User: The target is an M67 family peptidase from Actinomycetota: MLDEPDRSRTFRDADVVVLPAEAAAAVVQHARFCFPEEACGLLAADPTGRITMVYCLTNLDRSPVRYTLAPAEHYHAWRHAEARGWELVGVFHSHPRAAPVPSARDVAGALEPRWFHLIVGHVDTAPRLAVHRIVDGRVTSLDLRVEG

The starting nanobody, numbered sequentially along its chain, is: EVQLVESGGGLVQPGGSLRLSCAASGRTIDTFAMAWFRQAPGQEREFVAGIGPDDDDTLYADSVRGRFTNSRDNSKNTLYLQMNSLRAEDTAVYYCAAARPHVYRNLRDPDAMDYWGQGTLVTVSS

Computed backbone of the complex, before any changes:
Amino acid sequence: MLDEPDRSRTFRDADVVVLPAEAAAAVVQHARFCFPEEACGLLAADPTGRITMVYCLTNLDRSPVRYTLAPAEHYHAWRHAEARGWELVGVFHSHPRAAPVPSARDVAGALEPRWFHLIVGHVDTAPRLAVHRIVDGRVTSLDLRVEG
Amino acid sequence: EVQLVESGGGLVQPGGSLRLSCAASGRTIDTFAMAWFRQAPGQEREFVAGIGPDDDDTLYADSVRGRFTNSRDNSKNTLYLQMNSLRAEDTAVYYCAAARPHVYRNLRDPDAMDYWGQGTLVTVSS
Repeated sequence: MLDEPDRSRTFRDADVVVLPAEAAAAVVQHARFCFPEEACGLLAADPTGRITMVYCLTNLDRSPVRYTLAPAEHYHAWRHAEARGWELVGVFHSHPRAAPVPSARDVAGALEPRWFHLIVGHVDTAPRLAVHRIVDGRVTSLDLRVEG
Repeated sequence: EVQLVESGGGLVQPGGSLRLSCAASGRTIDTFAMAWFRQAPGQEREFVAGIGPDDDDTLYADSVRGRFTNSRDNSKNTLYLQMNSLRAEDTAVYYCAAARPHVYRNLRDPDAMDYWGQGTLVTVSS
């Protein structure tokens, strides 16, 4: 018995994250503002998968080498997204003086396999963005495309 | 580790009221998002009410809005559900659940909860 017909993949599926230019700018600005501490926050998308919001949040750790999203701010970001029919689809943080590659701590803390992880590296010199998926301790680098 | 114990269930007539309690032990719950779910026989667990960390912001399933009130007393490490104007369709086992502060992406989803109580039965019958 055959399953239903396969849906064709679009260019914006699974292996590519499309980030509006305004969202990318907000992430970098927040990373610079928090320097030398790690910045962090969340991203939301509408039902079509289009990124609609960047939530620039407080890092409770106040640390240059780790982050913890402030619980109340995380909750309010979720409520804000839900009220608009959006879904939280990713988390971002910064590496003030390191490449935008997940650390062992980042991998251990990645408890939602469906989220992408956006990292702003080299904030101290020339910020560079990279995006990853982390599933069961395995890191897959995704293509990042900034549009607009 | 957090342990959650529900109490306050029982038999009540339609239109009556009950107050459920969820006592937490092990850690304080003031930074957790907490929720009530319920499960009727043969059904999936369904979301009833939620409350955010460090906040008295609450959300409700449409079926209970205006009748149920969710609240938290951090000094007693306890979550409450005040249930008024009870109806036969409210009959279920009621569960308390908690989500740790590291992920709040869908508090209405039982799979997003880290800790569960064993449940307390509420029966509404004439």

Expert: All structures and binding changes here are computational predictions, not observations.

User: Is the Tyr104→Asp variant a stronger or weaker binder than the starting design, our reference?

Expert: Weaker, by prediction. In CDR3, Tyr104 lies against the target's Pro71, His74 and Tyr75, with a backbone hydrogen bond to His74. The variant cannot be placed reliably, but a small, charged aspartate probably suits these rings poorly.

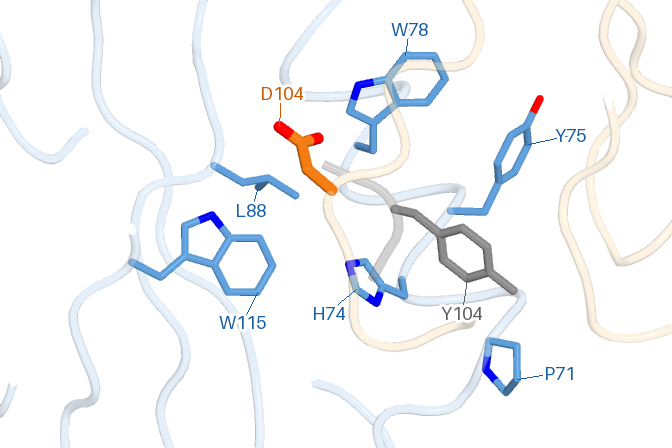
Tyr104→Asp near target Pro71, His74 and Tyr75, with the old side chain gray, the new one orange and target residues blue. Each close-up shows one of several predicted models, with close polar atoms joined by dashes; the text goes by what most predictions agree on, which may be fewer bonds.

User: Following Pro53→Val, Asp55→Thr and Arg105→Trp, how does binding compare?

Expert: It is predicted to be worse. In CDR2, Pro53 contacts target Pro71 and Tyr75, while Asp55 only grazes His76. CDR3's Arg105 forms a salt bridge with target Glu112, which tryptophan cannot keep. That may matter, but the new arrangement is uncertain and no mutation is isolated.

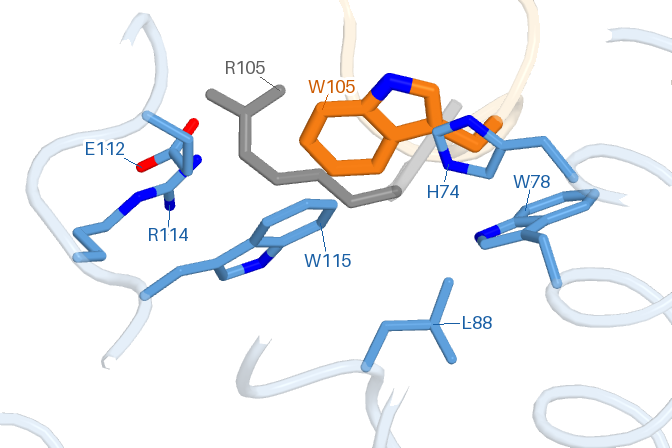
Arg105→Trp near target Trp78, Glu112 and Arg114.

User: Would you expect Asp55→Tyr, Arg100→Tyr and Tyr104→Val to destabilise the complex?

Expert: Yes, it is likely destabilised. Asp55 and CDR3's Arg100 hardly reach the target, whereas Tyr104 is well engaged. Losing its ring is a plausible cause, though there is no dependable model of the new contacts.

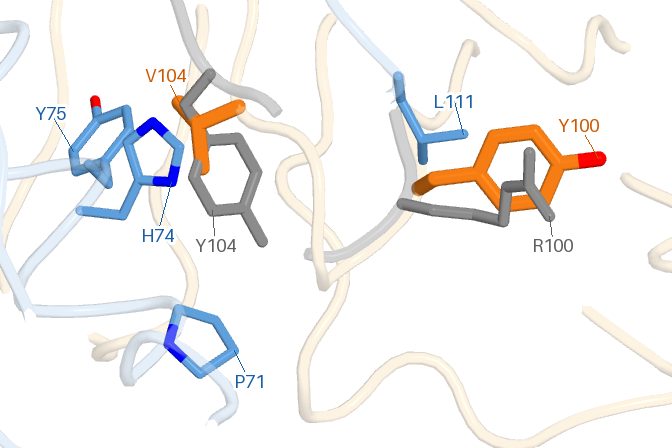
Tyr104→Val and Arg100→Tyr near target Pro71, His74, Tyr75 and Leu111.

User: Does Asn106→Phe with Arg108→Leu make a stronger or weaker binder?

Expert: A weaker one, as modelled. In CDR3, Asn106 brushes target Trp78 and Arg108 pairs with Glu82. The variant's position is unclear, but leucine gives up that charge pairing, and phenylalanine may be too bulky.

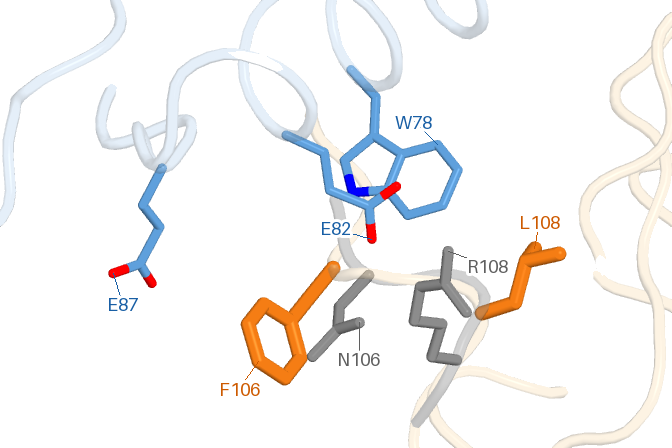
Arg108→Leu and Asn106→Phe, overlaid on the reference pose, near target Trp78 and Glu82.

User: How does binding compare after Leu59→Phe?

Expert: It is predicted to be better. Leu59, in CDR2, rests against target Trp78 and Arg79. Phenylalanine keeps both and also reaches Tyr75, so its broad ring seems to cover this helical surface more fully. This variant becomes the reference.

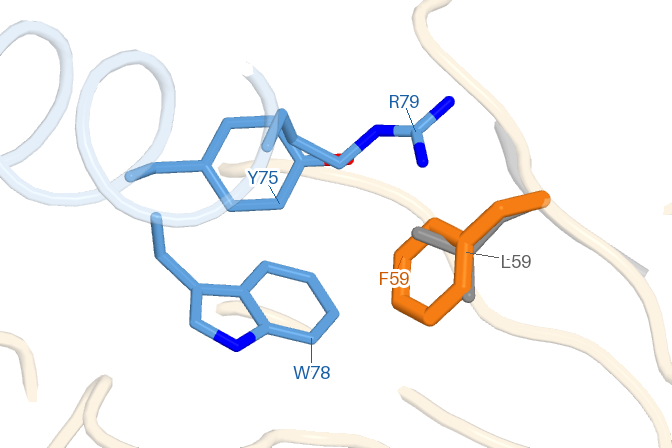
Leu59→Phe near target Tyr75, Trp78 and Arg79.

User: Would Gly52→Glu and Phe59→Val destabilise the complex?

Expert: Yes, severely, according to the prediction. CDR2's Gly52 makes a backbone hydrogen bond with target Tyr75, where a glutamate may not fit, and valine removes the ring just gained. No clear pose emerges to separate these possibilities.

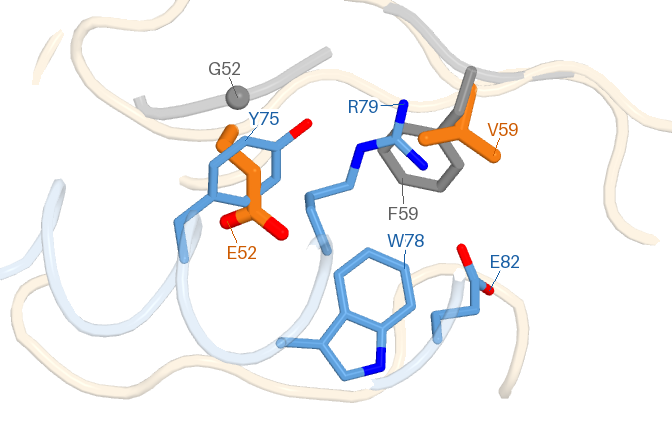
Phe59→Val and Gly52→Glu, overlaid on the reference pose, near target Tyr75, Trp78 and Arg79.

User: Is the variant with Asp57→Phe, Pro101→Asn and Tyr104→Ser stronger or weaker?

Expert: Much weaker, the model suggests. CDR2's Asp57 hydrogen-bonds to target Tyr75 and forms a salt bridge with Arg79. In CDR3, Pro101 meets target Pro71, and Tyr104 meets His74 and Tyr75. The new contacts are unresolved, but losing a charge pair and ring packing together is probably costly.

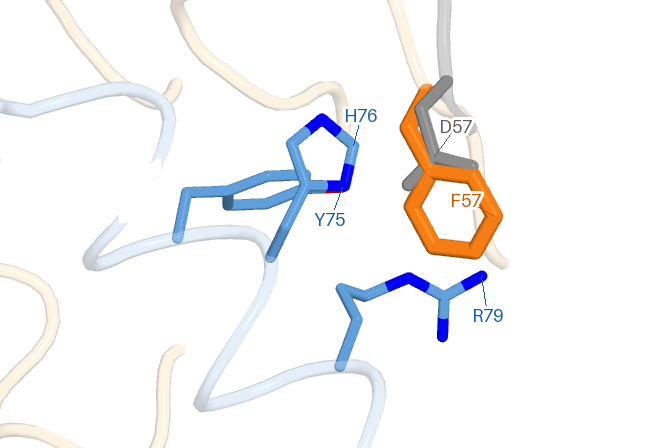
Asp57→Phe, overlaid on the reference pose, near target Tyr75, His76 and Arg79.

User: Following Asp57→Tyr and Leu107→Asn, how does binding compare?

Expert: Predicted binding is far worse, with no trustworthy pose. Tyrosine cannot replace the aspartate's charge opposite target Arg79. CDR3's Leu107 nestles against target Tyr75 and Trp78, a hydrophobic setting that probably disfavors asparagine. Either could be responsible.

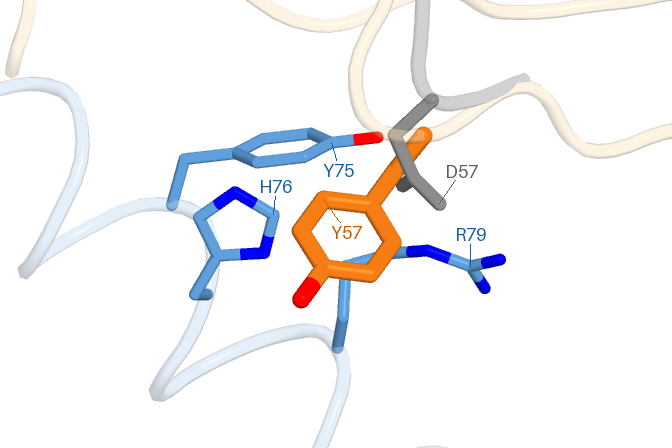
Asp57→Tyr, overlaid on the reference pose, near target Tyr75, His76 and Arg79.

User: Would you expect Thr58→Tyr and Arg108→Asn to destabilise the complex?

Expert: Yes, a large loss of stability is expected. CDR2's Thr58 only skims target Arg79. Arg108 sits near that like charge, but also leans on Trp78 and pairs with Glu82. The variant's placement is doubtful, though both replacements of Arg108 forfeit the salt bridge, hinting that it matters.

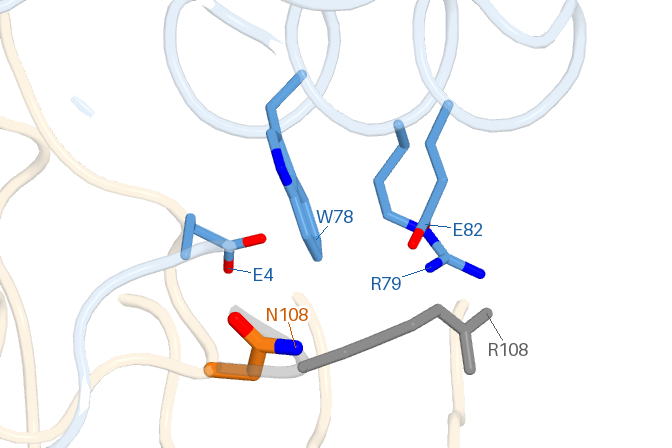
Arg108→Asn near target Trp78, Arg79 and Glu82.

User: Do Thr31→Asp, Tyr104→Trp and Asn106→Thr give a stronger or weaker binder?

Expert: A much stronger one, by prediction. Trp104 keeps the tyrosine's contacts with target His74 and Tyr75, extends to Trp78 and makes a backbone hydrogen bond to His74. Thr106 settles against Trp78 too, while CDR1's residue 31 still only grazes Pro71.

Elsewhere, binder Val103 reaches target Trp115, and binder Arg105 and Asp109 gain salt bridges with Glu87 and Arg114, respectively. Asp57 loses touch with target His76, and Arg108 packs less against Glu82. Fuller coverage of the aromatic patch may explain the gain, but no mutation can take sole credit. All three enter the reference.

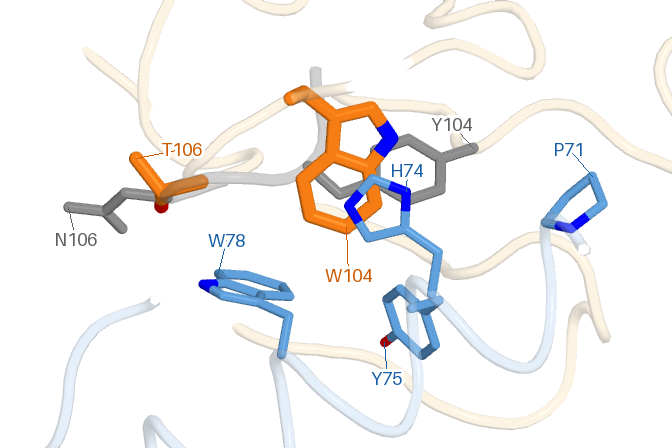
Tyr104→Trp and Asn106→Thr near target His74, Tyr75 and Trp78.

User: How does binding compare following Phe59→Trp and His102→Thr?

Expert: It is computed to be far worse. Tryptophan may be too large for Phe59's place among target Tyr75, Trp78 and Arg79, or threonine may fail to replace CDR3's His102 against Leu111. The pose is too uncertain to say.

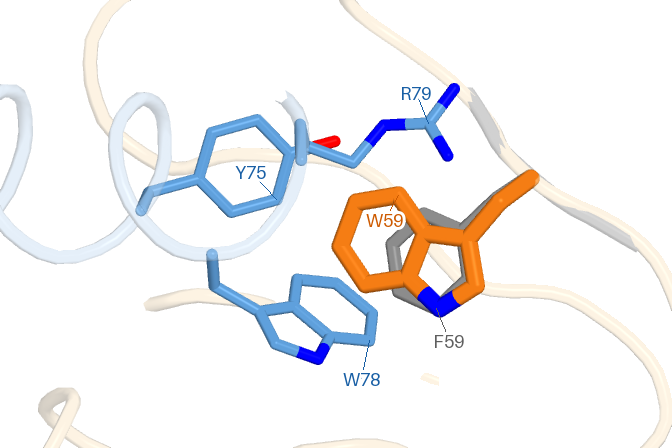
Phe59→Trp, overlaid on the reference pose, near target Tyr75, Trp78 and Arg79.

User: Would Val103→Tyr destabilise the complex?

Expert: No, stability likely stays about the same. In CDR3, Val103 contacts target Trp115, and tyrosine adds Val91, Gly109, Ala110, Leu111 and His117. Binder His102 loses Leu111, however, which may offset the extra packing. The reference is unchanged.

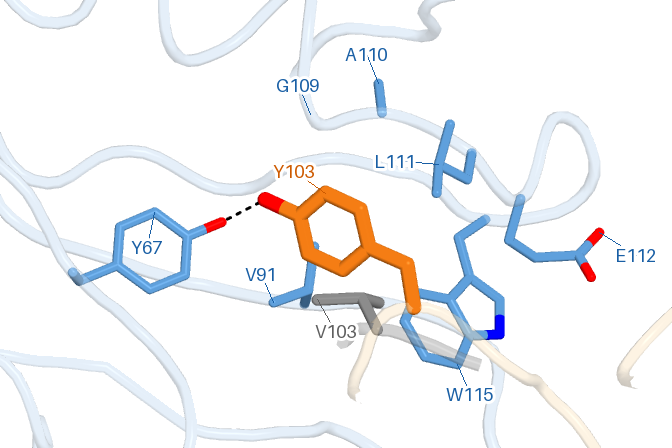
Val103→Tyr near target Val91, Gly109, Leu111 and Trp115.

User: Is the variant with Phe59→Leu, His102→Phe and Trp104→Tyr stronger or weaker?

Expert: Much weaker, as modelled. Leu59 gives up target Tyr75. Tyr104 keeps His74 and Trp78, but hydrogen-bonds to Tyr75's backbone instead of packing against it. Residue 102 moves from target Leu111 to Thr68 and Pro71, and Val103 switches from Trp115 to Leu111. A hydrogen bond from Asp57 to target Tyr75 and Arg105's salt bridge with Glu87 also disappear. Loosening around Tyr75 is a plausible contributor.

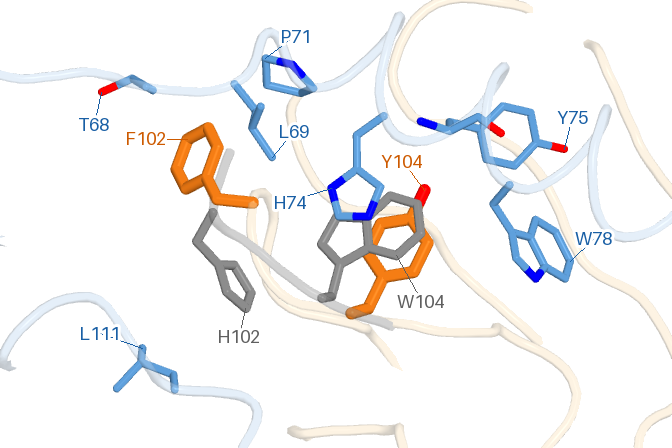
Trp104→Tyr and His102→Phe near target Thr68, Pro71, His74, Tyr75 and Trp78.

User: Following Phe59→Ile and Pro101→Lys, how does binding compare?

Expert: The prediction is far worse. Like leucine, Ile59 contacts target Trp78 and Arg79 but misses Tyr75. Lys101 keeps target Pro71 and adds a backbone hydrogen bond to His74. However, binder Asp57 and Thr58 lose hydrogen bonds to Tyr75 and Arg79, and Val103 leaves Trp115. This fits a need for phenylalanine at 59, though losing proline's rigidity could also contribute.

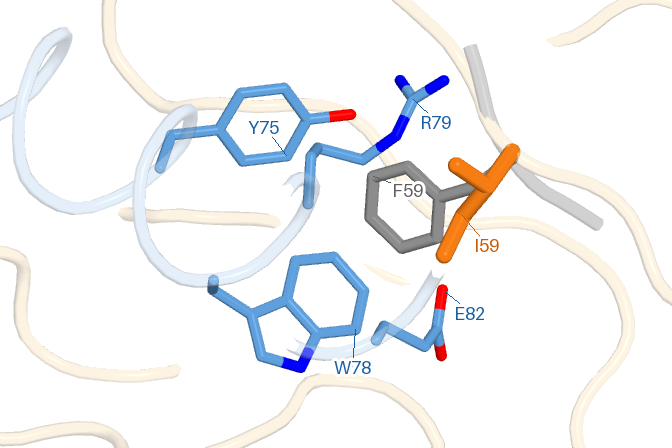
Phe59→Ile near target Tyr75, Trp78 and Arg79.

User: Would you expect Phe32→Tyr and Val103→Tyr to destabilise the complex?

Expert: No, it is likely stabilised. Tyr103 keeps target Trp115 and reaches Tyr67, Val91 and Leu111, now with a hydrogen bond to Tyr67 and a backbone one to His74. Binder His102 trades Leu111 for Thr68 and His74, and Gly52 regains its backbone bond to Tyr75. Binder Pro53 and Arg108 lose contact with Pro71 and Trp78, respectively.

CDR1's residue 32 has no lasting target contact before or after. Since Tyr103 alone changes little, Tyr32 may help indirectly, perhaps by positioning CDR3, though its contacts do not show how. Both mutations are kept.

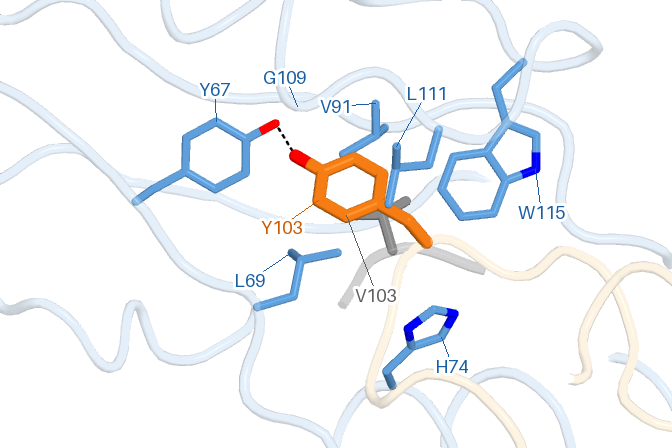
Val103→Tyr near target Tyr67, His74, Val91, Leu111 and Trp115.

User: Which design is best overall?

Expert: That last variant, which carries Thr31→Asp, Phe32→Tyr, Leu59→Phe, Val103→Tyr, Tyr104→Trp and Asn106→Thr. It has a confidently modelled interface and is predicted to bind far better than the starting design.

Its sequence is: EVQLVESGGGLVQPGGSLRLSCAASGRTIDDYAMAWFRQAPGQEREFVAGIGPDDDDTFYADSVRGRFTNSRDNSKNTLYLQMNSLRAEDTAVYYCAAARPHYWRTLRDPDAMDYWGQGTLVTVSS

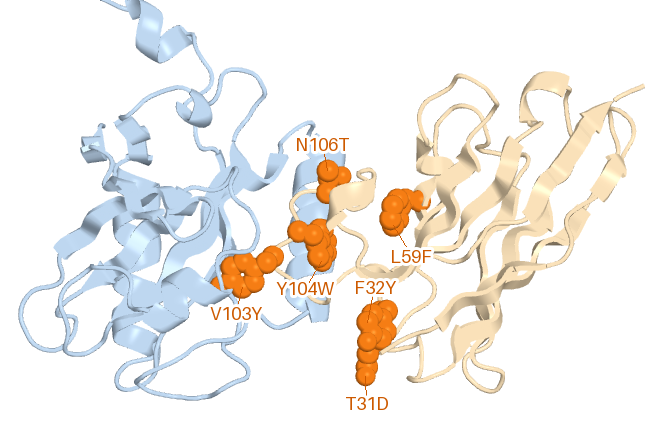
The whole final complex, with the target pale blue, the binder pale orange and side chains that differ from the start as orange spheres.

User: What does this target want from a binder?

Expert: The predictions favor covering the target's helical His74, Tyr75, Trp78 and Arg79 with well-fitted rings. Phenylalanine at binder position 59 has the clearest support. Tryptophan at 104 belongs to the largest gain, with Thr106 and Leu107 packing nearby. Tyrosine at 103 fills the neighboring site around target Tyr67, Val91, Leu111 and Trp115, but helps only alongside Tyr32.

Around that core, they favor complementary charges: binder Asp57 with target Arg79, Arg108 with Glu82, Arg105 with Glu87 or Glu112, and Asp109 with Arg114.

They disfavor small side chains at 104 and aliphatic ones at 59. With less certainty, because these mutations come in groups, they also argue against tryptophan at 59, replacing Gly52 or Pro101, making 107 polar, and removing the charges at 57, 105 or 108.